# Changing a minibinder against Protein C10

The target is Protein C10 from Anaeramoeba flamelloides.

Target sequence: MTQIPELSEEKALEAIKEVIAQFDLTENEEKMKVAKEEAGSDLQKMLQIVMPVAIEIQKPIAKKYGFTEDQLGLTQFTMAIKKWEATNEEIKKYGNQLKAKYMPKMN

Starting binder: NEEEEKEKLFKKARFFLMVFDDPEVADSVEGARENIKELIEALKKNMDKFSPEEQEVLREIIKMLEKVLQ

Structure prediction before any mutation:
Amino acid sequence: MTQIPELSEEKALEAIKEVIAQFDLTENEEKMKVAKEEAGSDLQKMLQIVMPVAIEIQKPIAKKYGFTEDQLGLTQFTMAIKKWEATNEEIKKYGNQLKAKYMPKMN
Amino acid sequence: NEEEEKEKLFKKARFFLMVFDDPEVADSVEGARENIKELIEALKKNMDKFSPEEQEVLREIIKMLEKVLQ
């Protein structure tokens, strides 16, 4: 299998909404807050501290939608959703919310 | 070792897919465009070390990042 797995537009929207809902759970918000405070705006620290927390939050959703819980599967999951951002404003909106979960406040 | 370096490179590619797919974000972060160029070069140089499925994903990430650099 050398092709990237696909999600329908409807499934991609459902999936990203579920991902956001998981990040919005109080426990997960706290984990991300602590990680982002430790990393600050340092790109290397974000990779080492923030990304692992975010990955663990997303794994069960990726698995639900048929992707493996490893780096390859999680990346394929991300790409399957992102391909709809160009033509679906709602998916783009949730995609921006997800991006904001990783980034320190830029204001 | 080679396997650990491969995994670190893949993780970096995934992170850049998440945050640097938007030219505005890339323009707002000091050094981001240079880091994107460096990642693309490293991925291309090391492409043959990845599995076929990993290569397919990484080529799509490179395509997106090159578009951001335009």

All structures and binding outcomes here are computed predictions, and none comes from an experiment.

## 1. Position 25

Changing the binder's valine 25 to serine is predicted to improve binding. Valine only grazes target Lys99, whereas the serine hydroxyl hydrogen-bonds to it, and binder Asp22 gains a salt bridge to the same lysine. A small polar group probably suits this charged neighbor better than a hydrocarbon does. Ser25 is carried forward.

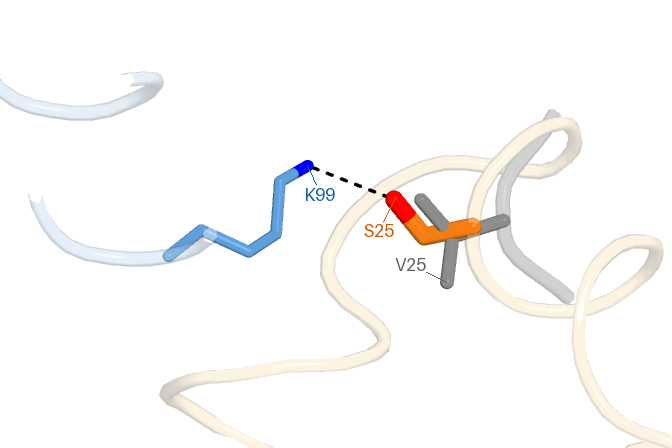
Valine 25 to serine beside target Lys99, with the old side chain in gray, the new one in orange and target residues in blue. Dashes in these pictures mark polar contacts in a single prediction; some don't hold up in repeat predictions, and the text doesn't count them.

## 2. Positions 10, 16 and 57

Together, phenylalanine 10 to methionine, phenylalanine 16 to tyrosine and valine 57 to leucine are disfavored by the calculation. Met10 and Leu57 both lose target Leu72, although Leu57 adds target Gln76 and Tyr16 settles against target Leu43. Uncovering Leu72 may matter, but this step cannot single out one change. The best design so far stands.

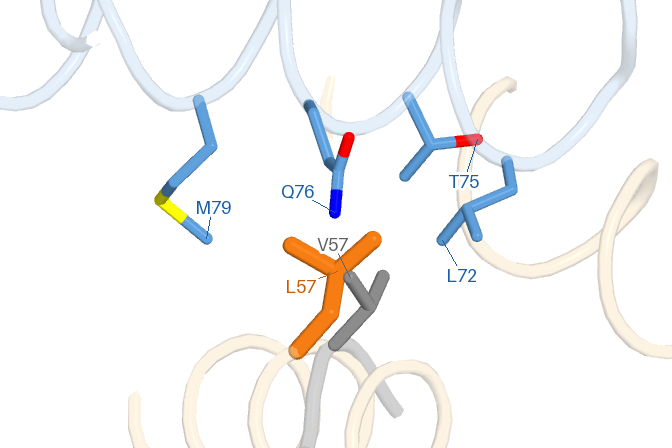
Valine 57 to leucine, with target Leu72, Thr75, Gln76 and Met79.

## 3. Position 18

Methionine 18 to isoleucine is predicted to be harmless, with no real gain. Methionine lies against target Thr78, Leu98 and Tyr102, while the shorter, branched isoleucine keeps only Tyr102 in this model. Either hydrophobic side chain seems acceptable, and the change is not adopted at this step.

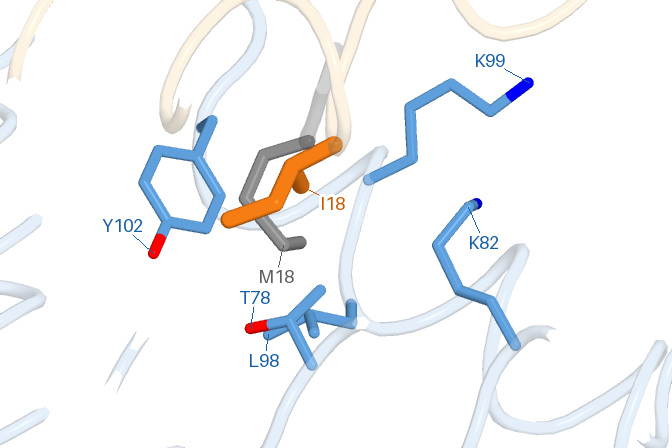
Methionine 18 to isoleucine among target Thr78, Lys82, Leu98, Lys99 and Tyr102.

## 4. Position 35

With asparagine 35 to serine, the design is about as likely to bind, by the model. The smaller serine nearly loses touch with target Leu43, while elsewhere binder Val57 picks up target Ile4. The contact at position 35 appears to count for little, and Asn35 stays.

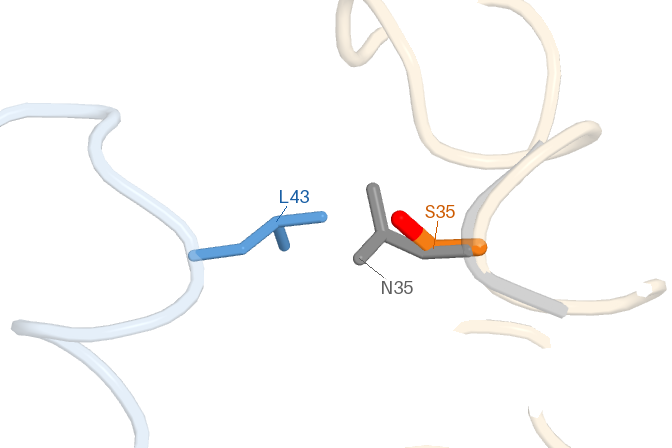
Asparagine 35 to serine next to target Leu43.

## 5. Position 14

The calculation is indifferent to arginine 14 to lysine. Arginine rests against target Met51 and Thr75, and lysine keeps both while adding Leu74. Each has a long aliphatic stem and a positive tip, which may be why they serve equally here. Arg14 is retained.

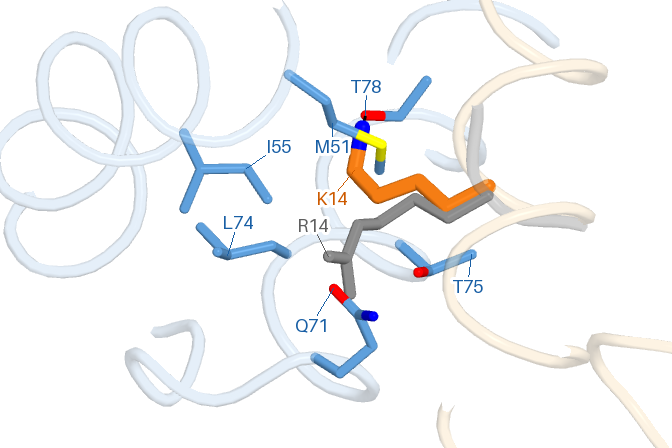
Arginine 14 to lysine, with target Met51, Leu74, Thr75 and their neighbors.

## 6. Position 7

Glutamate 7 to aspartate leaves predicted binding about the same. Glutamate just brushes target Gln71, whereas aspartate forms a hydrogen bond to it. Such a bond may gain little when both partners could bond to water instead. The best design so far keeps Glu7.

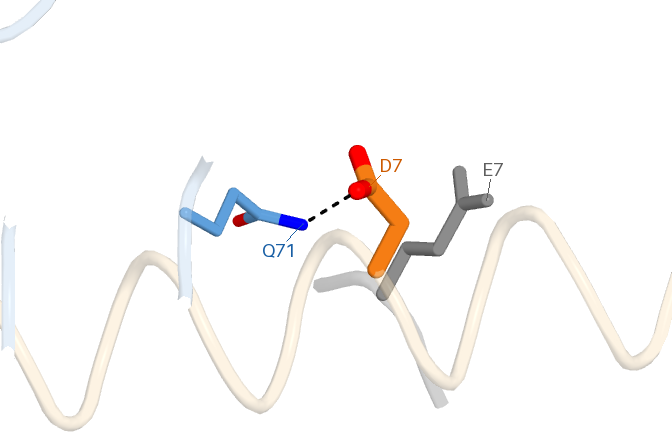
Glutamate 7 to aspartate beside target Gln71.

## 7. Position 17

Leucine 17 to glutamate is predicted to impair binding severely. Leucine sits against target Thr78 and Lys82, and glutamate trades that packing for a salt bridge to Lys82. Next door, binder Met18 loses target Thr78 and Leu98, and binder Val19 loses target Tyr102.

The ion pair apparently cannot repay the lost packing and the cost of drawing a carboxylate out of water. The change is dropped.

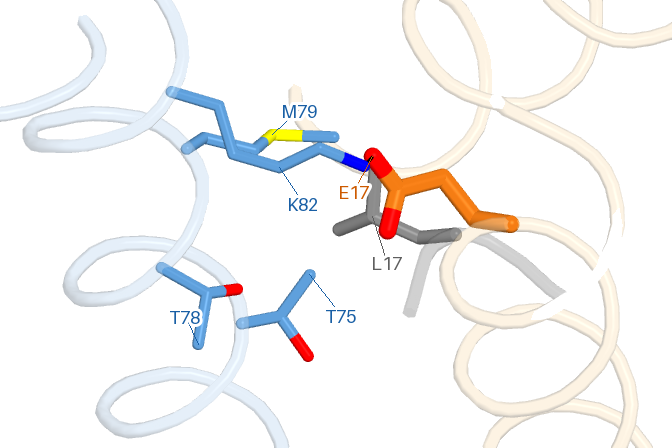
Leucine 17 to glutamate, with target Thr75, Thr78, Met79 and Lys82.

## 8. Positions 7, 25 and 61

Combining glutamate 7 to aspartate, serine 25 to asparagine and isoleucine 61 to phenylalanine makes the design far less likely to bind, by the model. Asn25 leans on target Met103 and gives up the hydrogen bond to target Lys99, and binder Asp22 loses its salt bridge there too. Positions 7 and 61 have only glancing contacts before and after.

Asp7 is harmless alone, so suspicion falls on the lost Lys99 interactions or on the bulk of Phe61. None of these changes is kept.

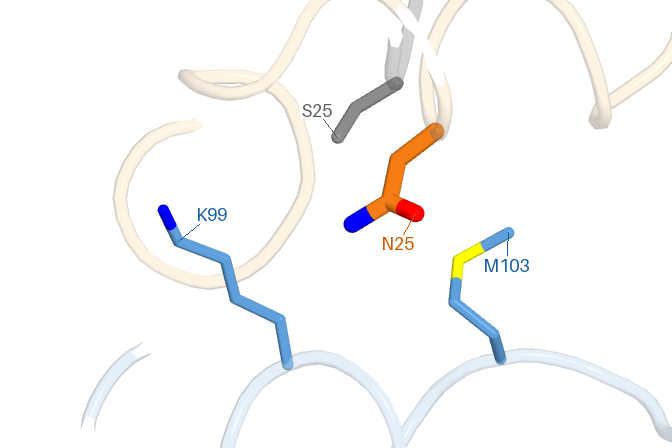
Serine 25 to asparagine, with target Lys99 and Met103.

## 9. Positions 10, 17 and 18

Phenylalanine 10 to methionine, leucine 17 to alanine and methionine 18 to isoleucine are jointly favored by the calculation. Met10 keeps target Gln71 and Thr75 but releases Leu72. Ala17 replaces leucine's packing with a backbone hydrogen bond to target Lys82. Ile18 now holds target Thr78, Leu98 and Tyr102, as methionine does. Elsewhere, binder Asp21 gains a salt bridge to target Lys92, and binder Lys11 and Val29 reach target Met51 and Met103, respectively.

Ile18 is neutral alone and Met10 appears in a disfavored set, so context may matter. Perhaps the smaller residue at 17 lets the helix seat differently, but no single change can take the credit. All three are carried forward.

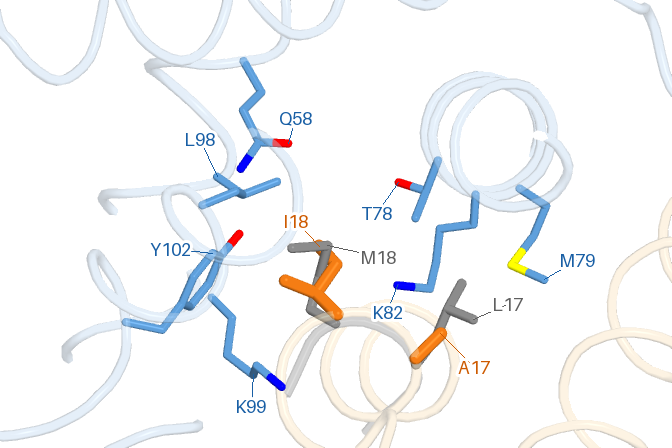
Methionine 18 to isoleucine and leucine 17 to alanine, with target residues including Thr78, Lys82, Leu98 and Tyr102.

## 10. Position 30

Glutamate 30 to proline is predicted to be helpful. This loop residue only skims target Ser41 before, and Ser41 and Leu43 after, so contacts do not explain the gain. Proline restricts the backbone and may steady the loop in a useful shape. Pro30 joins the best design so far.

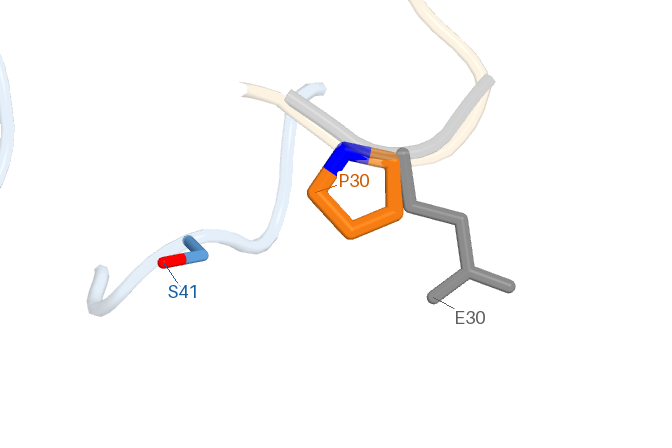
Glutamate 30 to proline near target Ser41.

## 11. Position 20

The calculation disfavors phenylalanine 20 to isoleucine. From its loop, the aromatic ring reaches target Leu43, while isoleucine finds no lasting contact. Binder Val29 also loses target Met46, and gains elsewhere do not compensate. The ring's reach seems useful on this hydrophobic patch, so Phe20 stays.

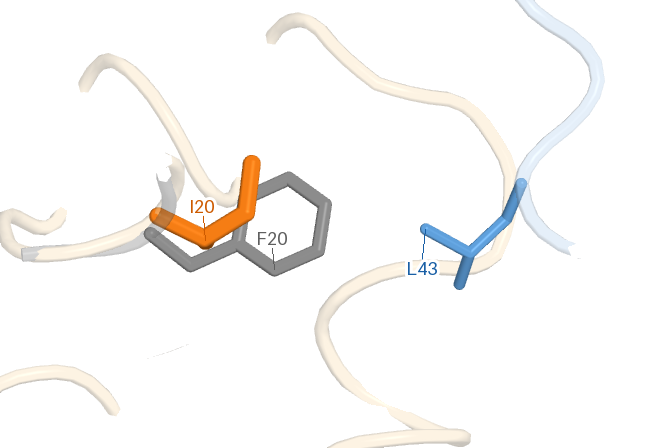
Phenylalanine 20 to isoleucine beside target Leu43.

## 12. Position 11

Lysine 11 to leucine is predicted to be harmful. Leucine keeps target Met51 and Gln71 and adds Leu47 and Ile55. However, binder Phe16 loses target Leu43, and binder Val29 loses target Met46 and Met103. The local gain may come at the expense of the fit farther along, and Lys11 is retained.

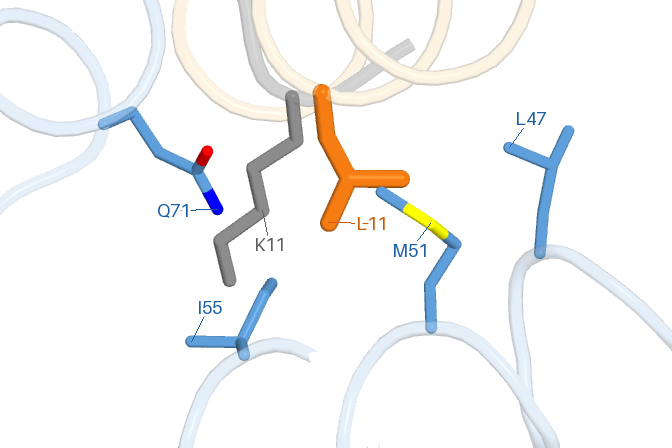
Lysine 11 to leucine among target Leu47, Met51, Ile55 and Gln71.

## 13. Position 29

Valine 29 to isoleucine is neither favored nor disfavored by the calculation. Valine already nestles against target Leu43, Met46 and Met103, and isoleucine extends this to Ser41 and Pro104. The smaller side chain probably supplies the packing that matters, and it stays.

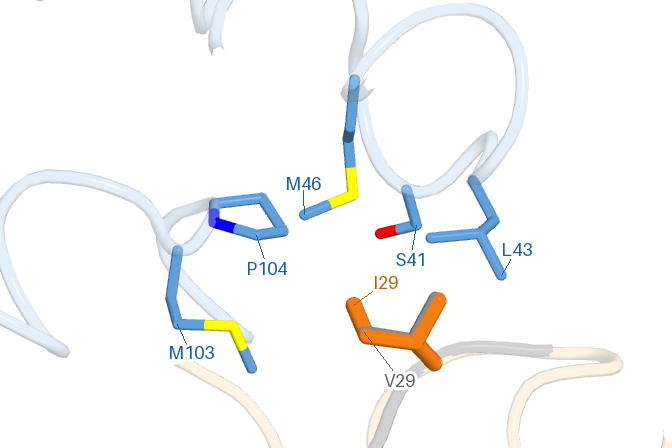
Valine 29 to isoleucine, with target Ser41, Leu43, Met46, Met103 and Pro104.

## 14. Positions 14, 18 and 61

Arginine 14 to proline, isoleucine 18 to tryptophan and isoleucine 61 to glutamate are together predicted to be very harmful. In the best design so far, Arg14 hydrogen-bonds to target Gln58, Thr78 and the backbone of Leu74, and proline loses all of these bonds. Trp18 reaches target Ile16, Ile81 and Lys82 but leaves Tyr102. Glu61 keeps only a trace of isoleucine's contact with target Met79.

Proline inside a helix, a much larger ring and a charge against methionine are each plausible causes, and this step cannot separate them. The set is discarded.

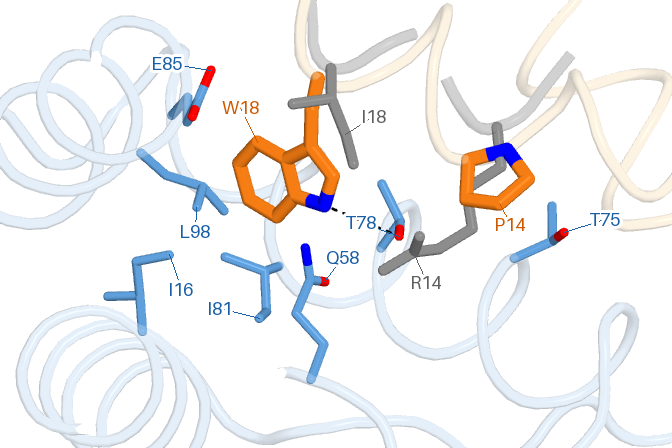
Isoleucine 18 to tryptophan and arginine 14 to proline, with target residues including Ile16, Gln58, Thr78, Ile81 and Leu98.

## 15. Position 18

After isoleucine 18 to threonine, the design is less likely to bind, by the model. Threonine keeps target Leu98 and Tyr102 but loses Thr78. Binder Arg14 also exchanges its bonds to target Gln58 and Leu74 for bonds to Gln71 and Thr75. Since methionine and isoleucine perform alike here, threonine is probably too small or too polar. Ile18 remains.

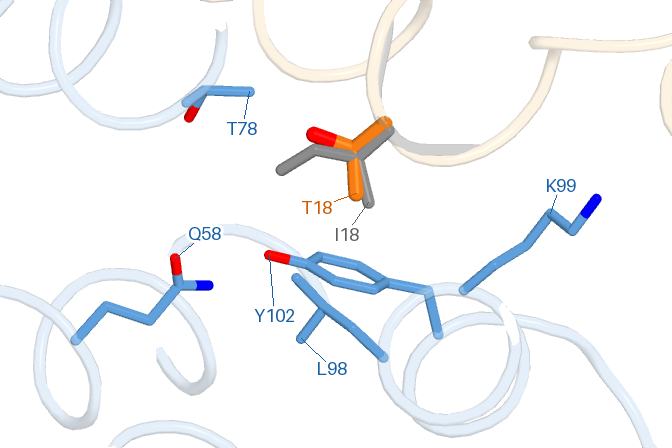
Isoleucine 18 to threonine, with target Gln58, Thr78, Leu98, Lys99 and Tyr102.

## 16. Position 57

On its own, valine 57 to leucine is predicted to be neutral. Both side chains meet target Thr75 and Met79, and leucine also reaches Gln76. This hints that Leu57 is not the main problem in step 2, although the surrounding sequence differs. Val57 is kept.

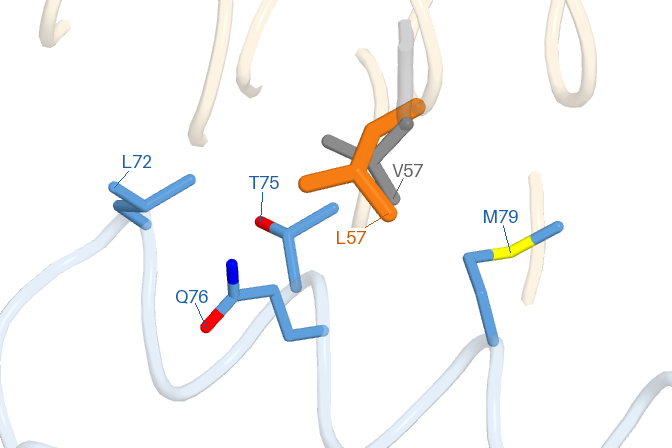
Valine 57 to leucine near target Leu72, Thr75, Gln76 and Met79.

## 17. Position 60

Glutamate 60 to phenylalanine is predicted to impair binding. Glutamate hardly reaches target Met79, whereas the ring lies against both Met79 and Lys83. These contacts do not account for the decline, though losing a negative charge near target Lys83 might contribute. Glu60 stays.

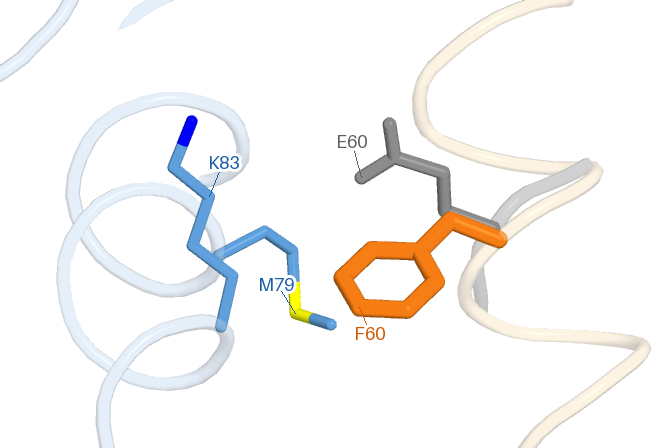
Glutamate 60 to phenylalanine beside target Met79 and Lys83.

## 18. Position 15

Phenylalanine 15 to tryptophan is disfavored by the calculation. Phenylalanine sits among target Met46, Leu47, Met51 and Tyr102. Tryptophan keeps these, adds Leu43 and Pro104, and hydrogen-bonds to the Tyr102 backbone. Yet binder Phe16, Phe20 and Val29 all lose target Leu43, which suggests that the larger ring crowds out its neighbors. Phe15 is retained.

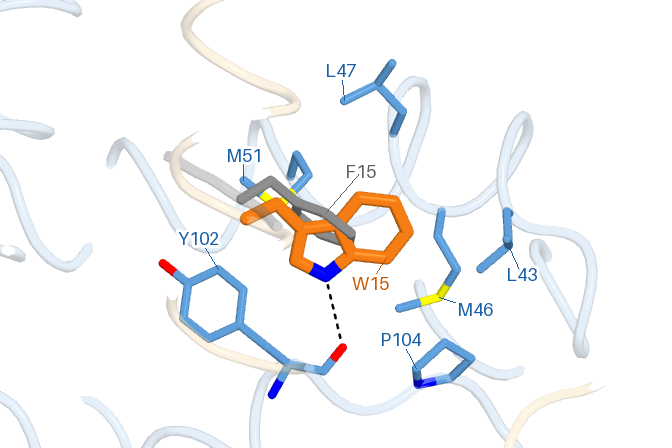
Phenylalanine 15 to tryptophan among target Leu43, Met46, Leu47, Met51, Tyr102 and Pro104.

## The final design and what the target wants

The best design overall comes from step 10 and carries Met10, Ala17, Ile18, Ser25 and Pro30. By the model, it is far more likely to bind than the starting binder, and its interface is predicted with confidence.

Final binder: NEEEEKEKLMKKARFFAIVFDDPESADSVPGARENIKELIEALKKNMDKFSPEEQEVLREIIKMLEKVLQ

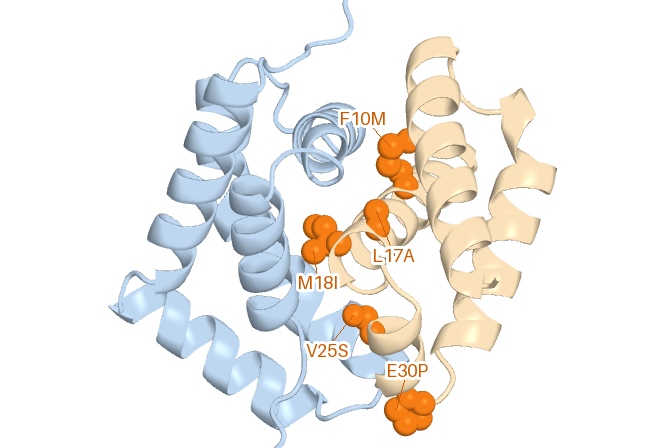
The final complex, with the target in pale blue, the binder in pale orange and side chains that differ from the start as orange spheres.

The predictions favor a hydrophobic center on the binder's first helix. Phenylalanine at 15 fits among target Met46, Leu47, Met51 and Tyr102, and isoleucine or methionine at 18 covers target Thr78, Leu98 and Tyr102. Around target Leu43, they favor keeping phenylalanine at 20 and valine or isoleucine at 29, with proline beside it at 30. Valine or leucine at 57 suits target Thr75 and Met79.

Around that center, the favored designs are polar. Binder Asp21, Asp22 and Ser25 engage target Lys99, with Asp21 also pairing with target Lys82. Long, positive side chains suit positions 11 and 14. Alanine at 17 is supported only in combination with Met10 and Ile18.

The predictions argue against glutamate at 17, threonine at 18 and isoleucine at 20. They also warn against adding hydrophobic contact for its own sake: leucine at 11, tryptophan at 15 and phenylalanine at 60 each touch more of the target, yet each is predicted to impair binding.